The target was a resolvase/invertase-type recombinase catalytic domain-containing protein from Thermoactinomycetaceae, or possibly one domain of it: MRLFSEMNREELRREIERLEEEMRRARRNGFVSELEILRQRINLAKSYLTDPNQIRPGAKYEVEGSDKPFFVEYLRGVMAWGHWEGDAEPVALPIGILKPLGPED

The starting design was a 93-residue minibinder: MSEEERKFKKEQYDRAYAKVAKGLAKGEVRTAADAKKVISEIAEELKKKYPGVSDEFAEKLVEKILEDLSELLANPGLQAYFVHQYKLFARRQ

Computed backbone of the complex, before any changes:
């Protein structure tokens, strides 16, 4: 059993593909808890492929699968610590699910 | 796999995931050893309660759940994120 932190980029991409295949099987079989766990593992794996220099502390980002923007305060490892728009509670998100905000209009 | 077997497996996997997630939220589970103890207790209960549950089924349950959670059990900094996400998922069910 190897951790994502021990994989190079090629190995990590292959592992993401394998996990996505497992997720498709879990969906077909109705294993909803396994499906959620696999989604979290994939989000983490994507974060190890994400250049942390592309995530700027003090900036706001869109989050995959969420309607709310996320304000990044600082990074630690593959996690961005910050808070959701309209919420003061500090939380962490894996950087691999953060997307640049699109320009308005 | 018959439909009865698939439903039973789903129920026991869901129960085991939920119990580990609850232990993480309470601070009672932090390491792989903690999680293995929790999951192994479930596996032993199943073998006692249901005559059709094999040693192989029980072993695979423990192995699969520990593998699925390996990253967060090796990295405590990820546990709060997982617990939060799993609670949101559980509410939707």
């Amino acid at each position: 059993m190897r951790l994502f932190s021990e994989m190079n980029r090629e190995e990590l991409r292959r592992e993401i593909e394998r996990l996505e295949e497992e997720m498709r099987r879990a969906r077909r079989n109705g294993f909803v808890s396994e499906l959620e766990i696999l989604r979290q593992r994939i989000n983490l794996a994507k974060s190890y492929l994400t250049d942390p220099n592309q995530i700027r502390p003090g900036a706001k980002y869109e989050v995959e699968g969420s309607d709310k923007p996320f304000f990044v305060e600082y990074l630690r490892g593959v996690m961005a610590w910050g808070h959701w728009e309209g919420d003061a509670e500090p939380v962490a998100l894996p950087i691999g699910i953060l997307k640049p905000l699109g320009p308005e209009d | 796999m018959s439909e009865e077997e698939r439903k039973f497996k789903k129920e026991q996997y869901d129960r085991a995931y939920a119990k580990v997630a609850k232990g993480l939220a309470k601070g009672e589970v932090r390491t792989a050893a903690d999680a293995k103890k929790v999951i192994s207790e479930i596996a032993e209960e199943l073998k006692k309660k249901y005559p059709g549950v094999s040693d192989e089924f029980a072993e695979k349950l423990v192995e699969k759940i520990l593998e699925d959670l390996s990253e967060l059990l090796a990295n405590p900094g990820l546990q709060a994120y997982f617990v939060h996400q799993y609670k949101l998922f559980a509410r939707r069910q």

The target site was mostly helical, with hydrophobic Ile37 and Leu44 lying among polar Ser33, Glu34, Gln40 and Arg41. Binder helix 1 met target Phe31, Ser33 and Ile37, while helix 3 reached from Glu34 and Arg41 to the target's N-terminus. Helix 4 lay along target Val32 to Leu44 and touched the strand residues Met79, Leu93 and Pro94. All structures and changes in binding were predicted, not measured.

The first design, p.Glu71Pro/p.Leu78Phe, was predicted to bind much more tightly than the start. On binder helix 4, Phe78 kept leucine's contacts with target Leu44 and Met79 and added Gln40 and Pro94, suggesting that the ring filled this patch better. On helix 3, Pro71 rested against target Met1 and Phe4, giving up glutamate's contacts with Leu3 and Leu44 and its hydrogen bond to the Phe4 backbone. Neither swap could be credited alone, and both were carried forward.

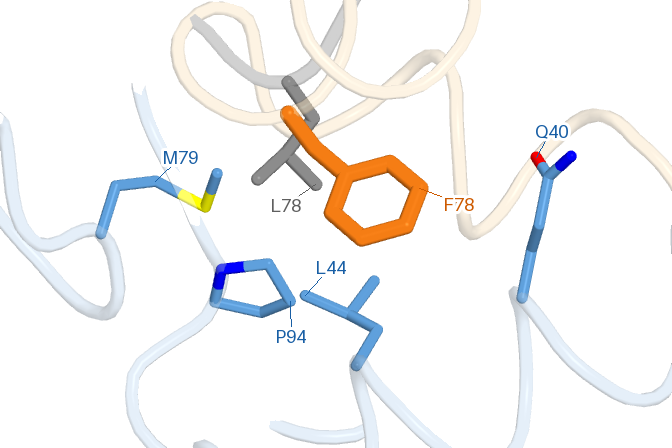
The p.Leu78Phe swap, with the old side chain gray, the new one orange, and target Gln40, Leu44, Met79 and Pro94 blue. Only one of the repeated predictions is pictured each time, with dashes for its possible hydrogen bonds; the description keeps to bonds found in a majority of the models.

With p.Asp68Pro/p.Phe82Asp, computed binding fell far below that of the best design so far. Binder Asp68 had formed a salt bridge with target Arg41, and Phe82 had grazed target Gln40. The variant could not be placed reliably, perhaps because proline strained helix 3 or aspartate removed hydrophobic bulk from helix 4.

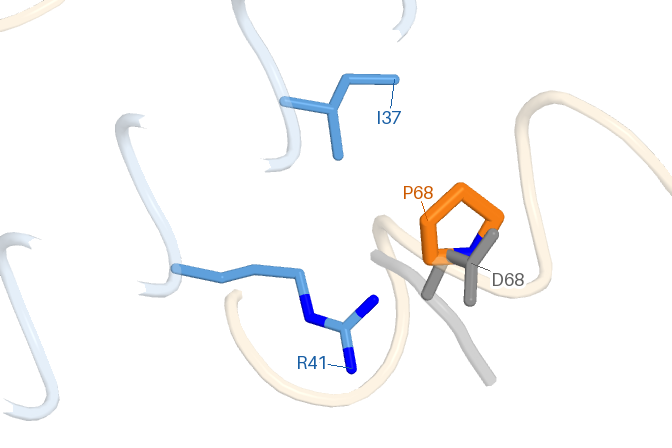
The p.Asp68Pro swap beside target Ile37 and Arg41.

The calculation strongly disfavored p.Tyr81Met. The helix 4 tyrosine had lain against target Met79, Leu93 and Pro94, and no dependable complex emerged without it. A flexible methionine was probably a poor substitute for a broad, rigid ring on this surface.

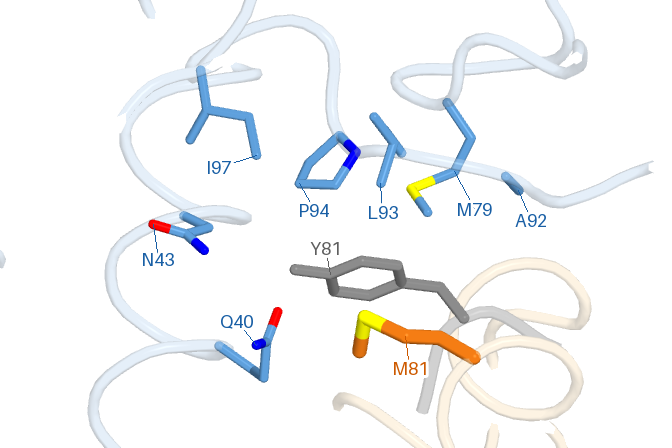
The p.Tyr81Met swap near target Met79, Leu93, Pro94 and Ile97.

Next, p.Ala74Gly/p.Phe82His was predicted to be very harmful. Binder Ala74 and Phe82 had only brushed target Leu3 and Gln40, respectively, so those contacts hardly explained why the binding arrangement became uncertain. Glycine may have loosened helix 3, or histidine may have been too polar.

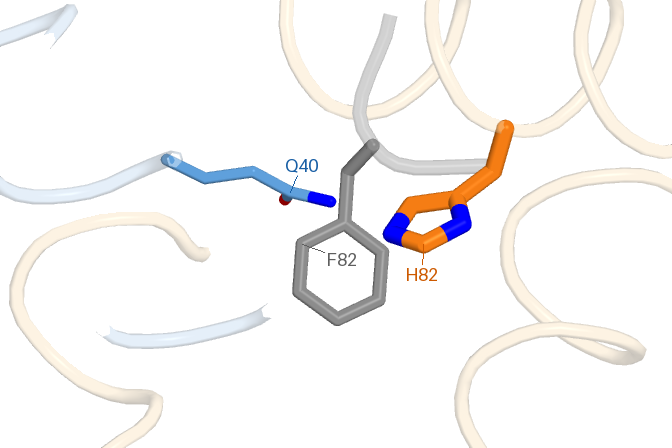
The p.Phe82His swap beside target Gln40.

Computed binding dropped sharply with p.Arg6Tyr/p.Leu69Trp. On helix 1, Arg6 had hydrogen-bonded to target Asn29 and leaned on Phe31, whereas tyrosine only skimmed them. On helix 3, Trp69 still met target Ile37, but binder Tyr13 lost touch with Ser33 and Ile37. The missing hydrogen bond or crowding by tryptophan could have been responsible.

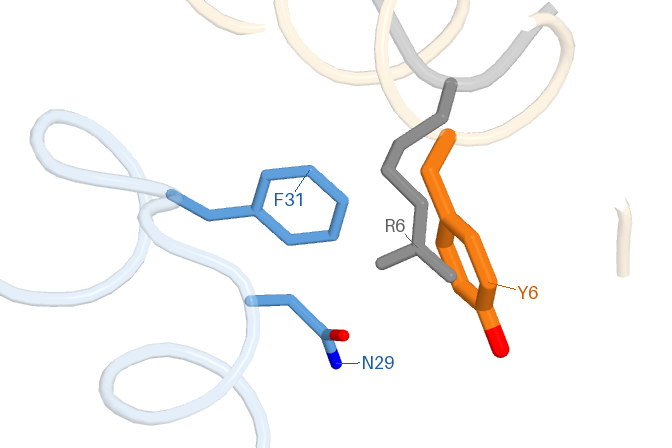
The p.Arg6Tyr swap with target Asn29 and Phe31.

The p.Gly77Trp design was predicted to bind far more weakly. On helix 4, glycine had scarcely reached target Met79 and Ala92, while tryptophan settled against Met79 and Trp81. However, binder Asn75 lost its hydrogen bond to target Tyr48, suggesting that the added bulk disturbed the neighboring binder loop.

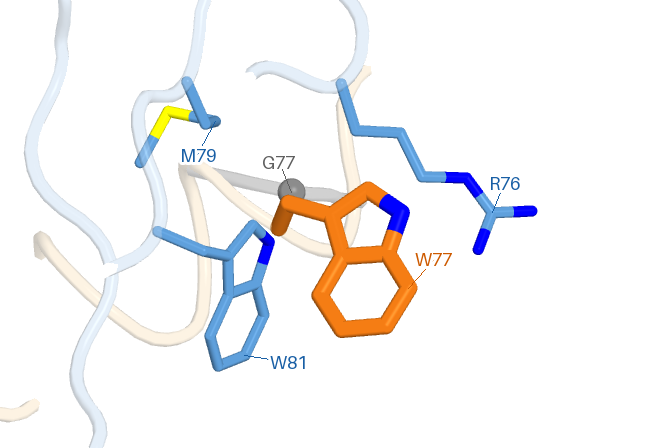
The p.Gly77Trp swap near target Arg76, Met79 and Trp81.

The pair p.Phe82Asp/p.Gln85His was heavily disfavored by the calculation. On helix 4, His85 kept glutamine's contact with target Gln40 and added Glu36, while Asp82 lost phenylalanine's light touch on Gln40. The binder also sat differently, possibly because a charge at position 82 suited the old arrangement poorly.

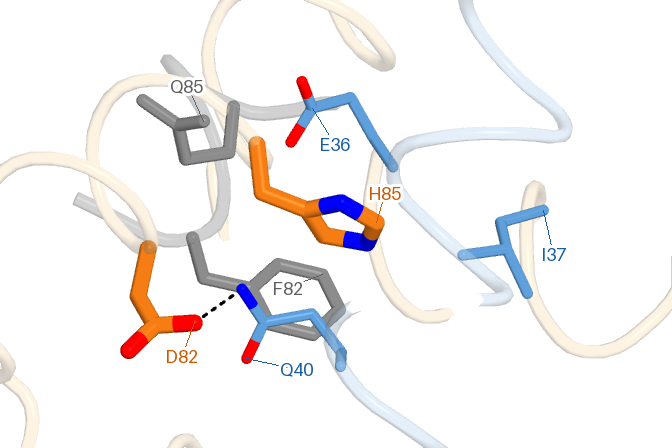
The p.Phe82Asp/p.Gln85His swaps near target Glu36, Ile37 and Gln40, with the old binder overlaid on the new pose.

For p.Leu72Arg, computed binding went down steeply. The helix 3 leucine had nestled against target Gln40, Arg41 and Leu44, and the variant had no trustworthy placement. Arginine probably spoiled the nonpolar fit while bringing positive charge close to target Arg41.

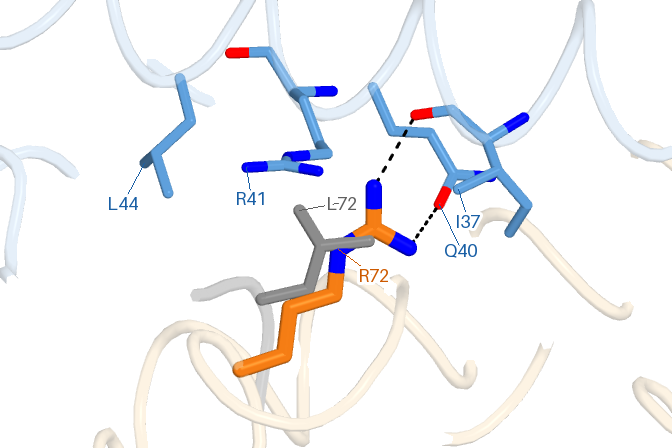
The p.Leu72Arg swap among target Ile37, Gln40, Arg41 and Leu44.

Much weaker binding was predicted for p.Tyr81Phe/p.Gln85Ser. Binder Phe81 retained target Leu93 and Pro94 but traded Met79 for Gln40, while the short Ser85 almost lost glutamine's contact with Gln40. Keeping a ring at position 81 was not enough here, although the effects of the missing hydroxyl and the shorter neighbor could not be separated.

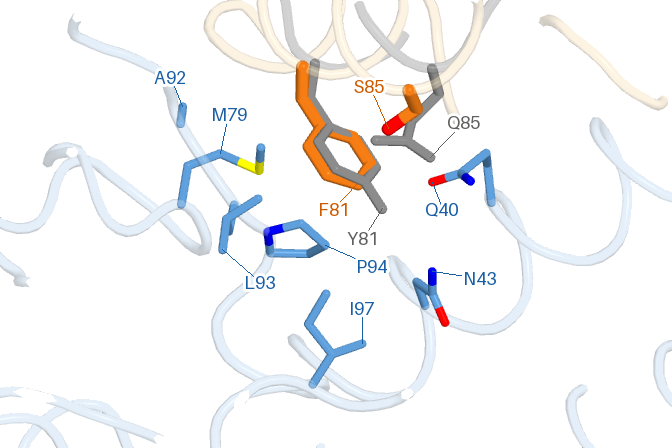
The p.Tyr81Phe/p.Gln85Ser swaps near target Gln40, Met79, Leu93 and Pro94.

The p.Asp14Leu/p.Ala74Leu design was predicted to be highly harmful to binding. On helix 1, Asp14 had hydrogen-bonded to target Ser33, which a leucine side chain cannot do. Binder Ala74 had lightly touched target Leu3 and may have had little room to grow. No reliable complex was available to check either explanation.

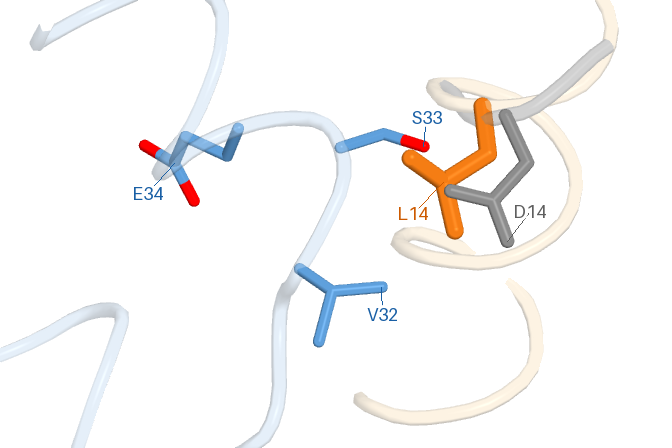
The p.Asp14Leu swap near target Val32, Ser33 and Glu34, with the variant overlaid on the earlier pose.

On its own, p.Leu69Ser sent computed binding far down. Leucine on helix 3 had covered target Ile37, whereas the small, polar serine made no lasting target contact. Binder Leu72 also lost target Leu44, suggesting that Leu69 supported hydrophobic packing beyond its own position.

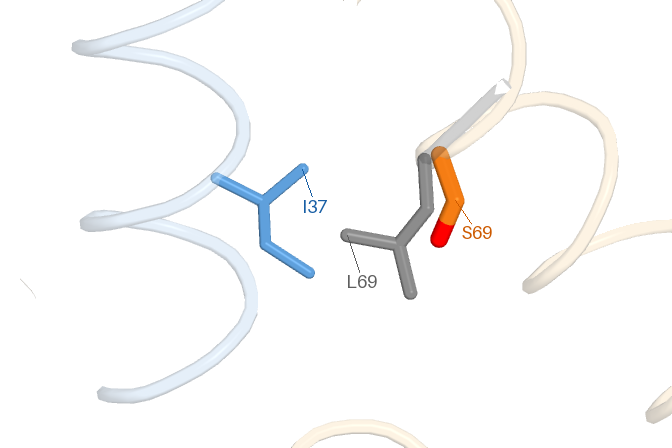
The p.Leu69Ser swap beside target Ile37.

The calculation disfavored p.Phe78Trp/p.Phe89Gln by a wide margin. Binder Trp78 kept target Leu44, Met79 and Pro94 and formed a hydrogen bond to Gln40. Farther along helix 4, Gln89 lost phenylalanine's contacts with target Val32, Ser33 and Glu36, and the binder shifted. That loss seemed the likelier cause, though the larger ring may have contributed.

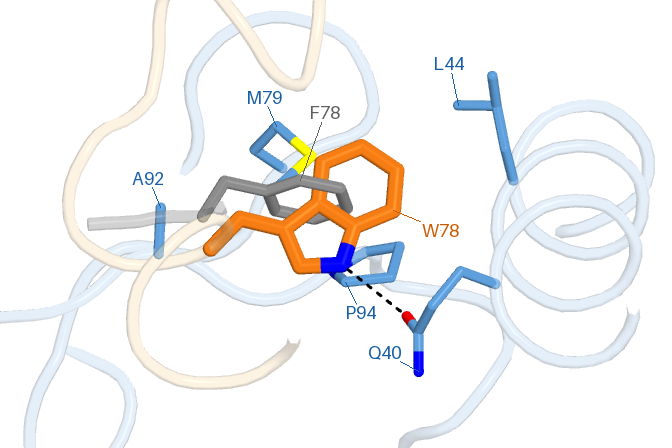
The p.Phe78Trp swap near target Gln40, Leu44, Met79 and Pro94, with the old binder overlaid on the new pose.

With p.Tyr13Gly/p.Phe82Ser, binding was predicted to be far weaker. Tyr13 on helix 1 had lain across target Ser33, Glu34 and Ile37, while binder Phe82 had just reached Gln40. Removing both rings left the complex poorly defined, perhaps by weakening the binder's own packing as well as the interface.

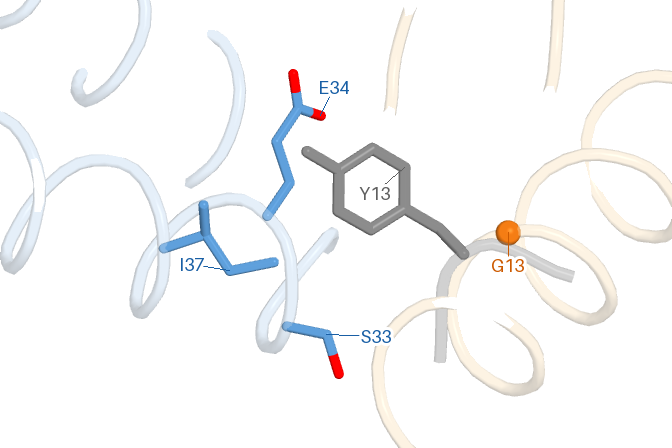
The p.Tyr13Gly swap near target Ser33, Glu34 and Ile37, with the variant overlaid on the earlier pose.

With p.Asp68Gln, computed binding went up greatly. The helix 3 aspartate had paired with target Arg41 but also sat near the negatively charged Glu34. Neutral glutamine, whose amide both donates and accepts hydrogen bonds, bonded to both, so relief of repulsion plausibly outweighed the lost salt bridge. Elsewhere, binder Tyr81 gained target Ile97, Phe82 regained target Ile37 and Tyr86 hydrogen-bonded to target Ser33, while binder Tyr13 lost its contacts. This became the best design so far.

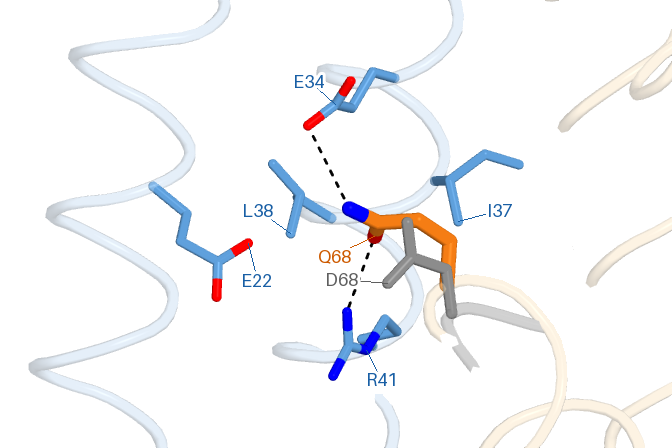
The p.Asp68Gln swap among target Glu34, Ile37, Leu38 and Arg41.

Against that design, p.Pro71Glu/p.Phe78Tyr was predicted to bind more weakly. Binder Glu71 traded target Met1 for Leu3 and recovered its hydrogen bond to the Phe4 backbone. Tyr78 stayed on the same target patch and hydrogen-bonded to the side chain and backbone of Gln40, but binder Leu72 lost target Arg41. The new bonds may not have repaid the cost of stripping water from polar groups.

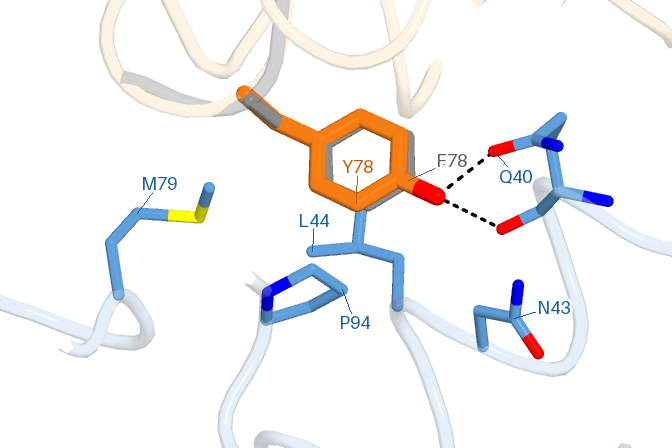
The p.Phe78Tyr swap near target Gln40, Leu44, Met79 and Pro94.

Alone, p.Phe89Gln was predicted to be severely harmful. Without the ring that had covered target Val32, Ser33 and Glu36, the binder found no convincing position. This supported the inference that losing Phe89 had also hurt the earlier pairing with p.Phe78Trp.

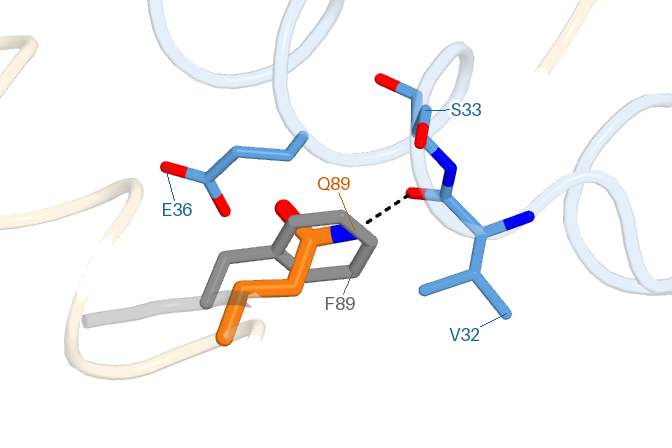
The p.Phe89Gln swap with target Val32, Ser33 and Glu36.

The p.Ile42Leu swap was predicted to be harmless, leaving computed binding about the same. Neither side chain at this helix 2 position steadily contacted the target, and their similar chemistry probably preserved the fold. The swap was not carried forward.

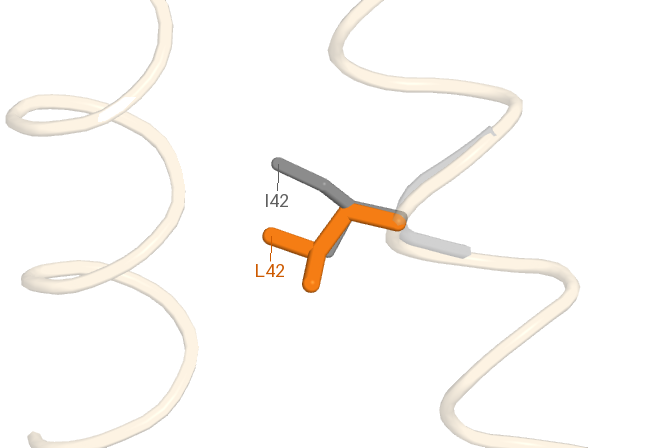
The p.Ile42Leu swap, with no target residue close enough to draw.

Computed binding went down with p.Lys10Arg. On helix 1, arginine kept lysine's charge and its contact with target Phe31, and also reached Gly30. These contacts did not explain the decline.

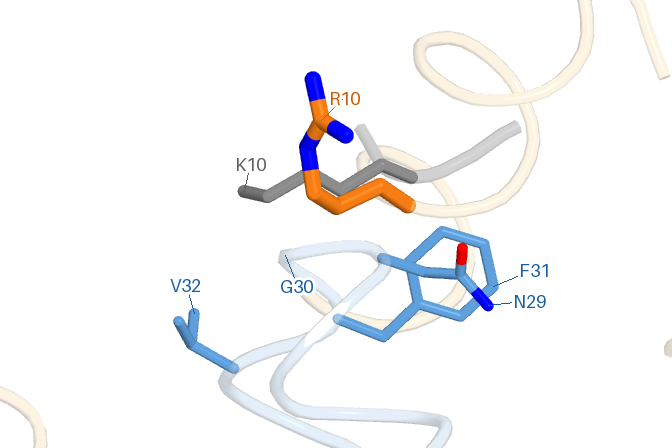
The p.Lys10Arg swap near target Asn29, Gly30, Phe31 and Val32.

The best design overall carried p.Asp68Gln/p.Glu71Pro/p.Leu78Phe. It had a confidently modelled interface and was predicted to bind much more tightly than the start.

Its sequence was: MSEEERKFKKEQYDRAYAKVAKGLAKGEVRTAADAKKVISEIAEELKKKYPGVSDEFAEKLVEKILEQLSPLLANPGFQAYFVHQYKLFARRQ

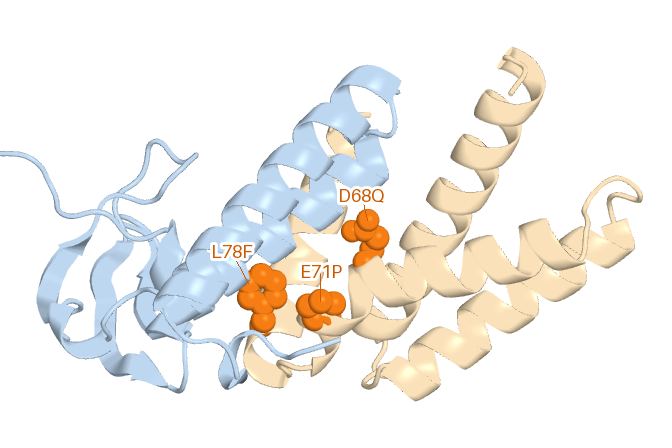
The final complex, with the target pale blue, the binder pale orange and the side chains changed from the start as orange spheres.

For this target, the predictions favored a neutral amide at binder position 68, bridging the opposite charges of target Glu34 and Arg41. Around it they favored nonpolar packing, with binder Leu69 on target Ile37 and Leu72 against target Gln40 and Arg41. On helix 4 they favored aromatic rings: Tyr81 over target Leu93, Pro94 and Ile97, and Phe89 over target Val32, Ser33 and Glu36. Binder Phe78 on the target's Leu44 and Met79 patch and Pro71 at the target's N-terminus were favored as a pair. The case for keeping binder Phe82, Gln85 and the hydrogen-bonding Arg6 and Asp14 was less direct, since each was changed only alongside another residue.

The predictions argued against small or polar replacements for the hydrophobic anchors, and against arginine at binder positions 10 and 72 or tryptophan at 77. Extra contacts or hydrogen bonds were not enough in themselves, as several designs gained them and still lost computed binding.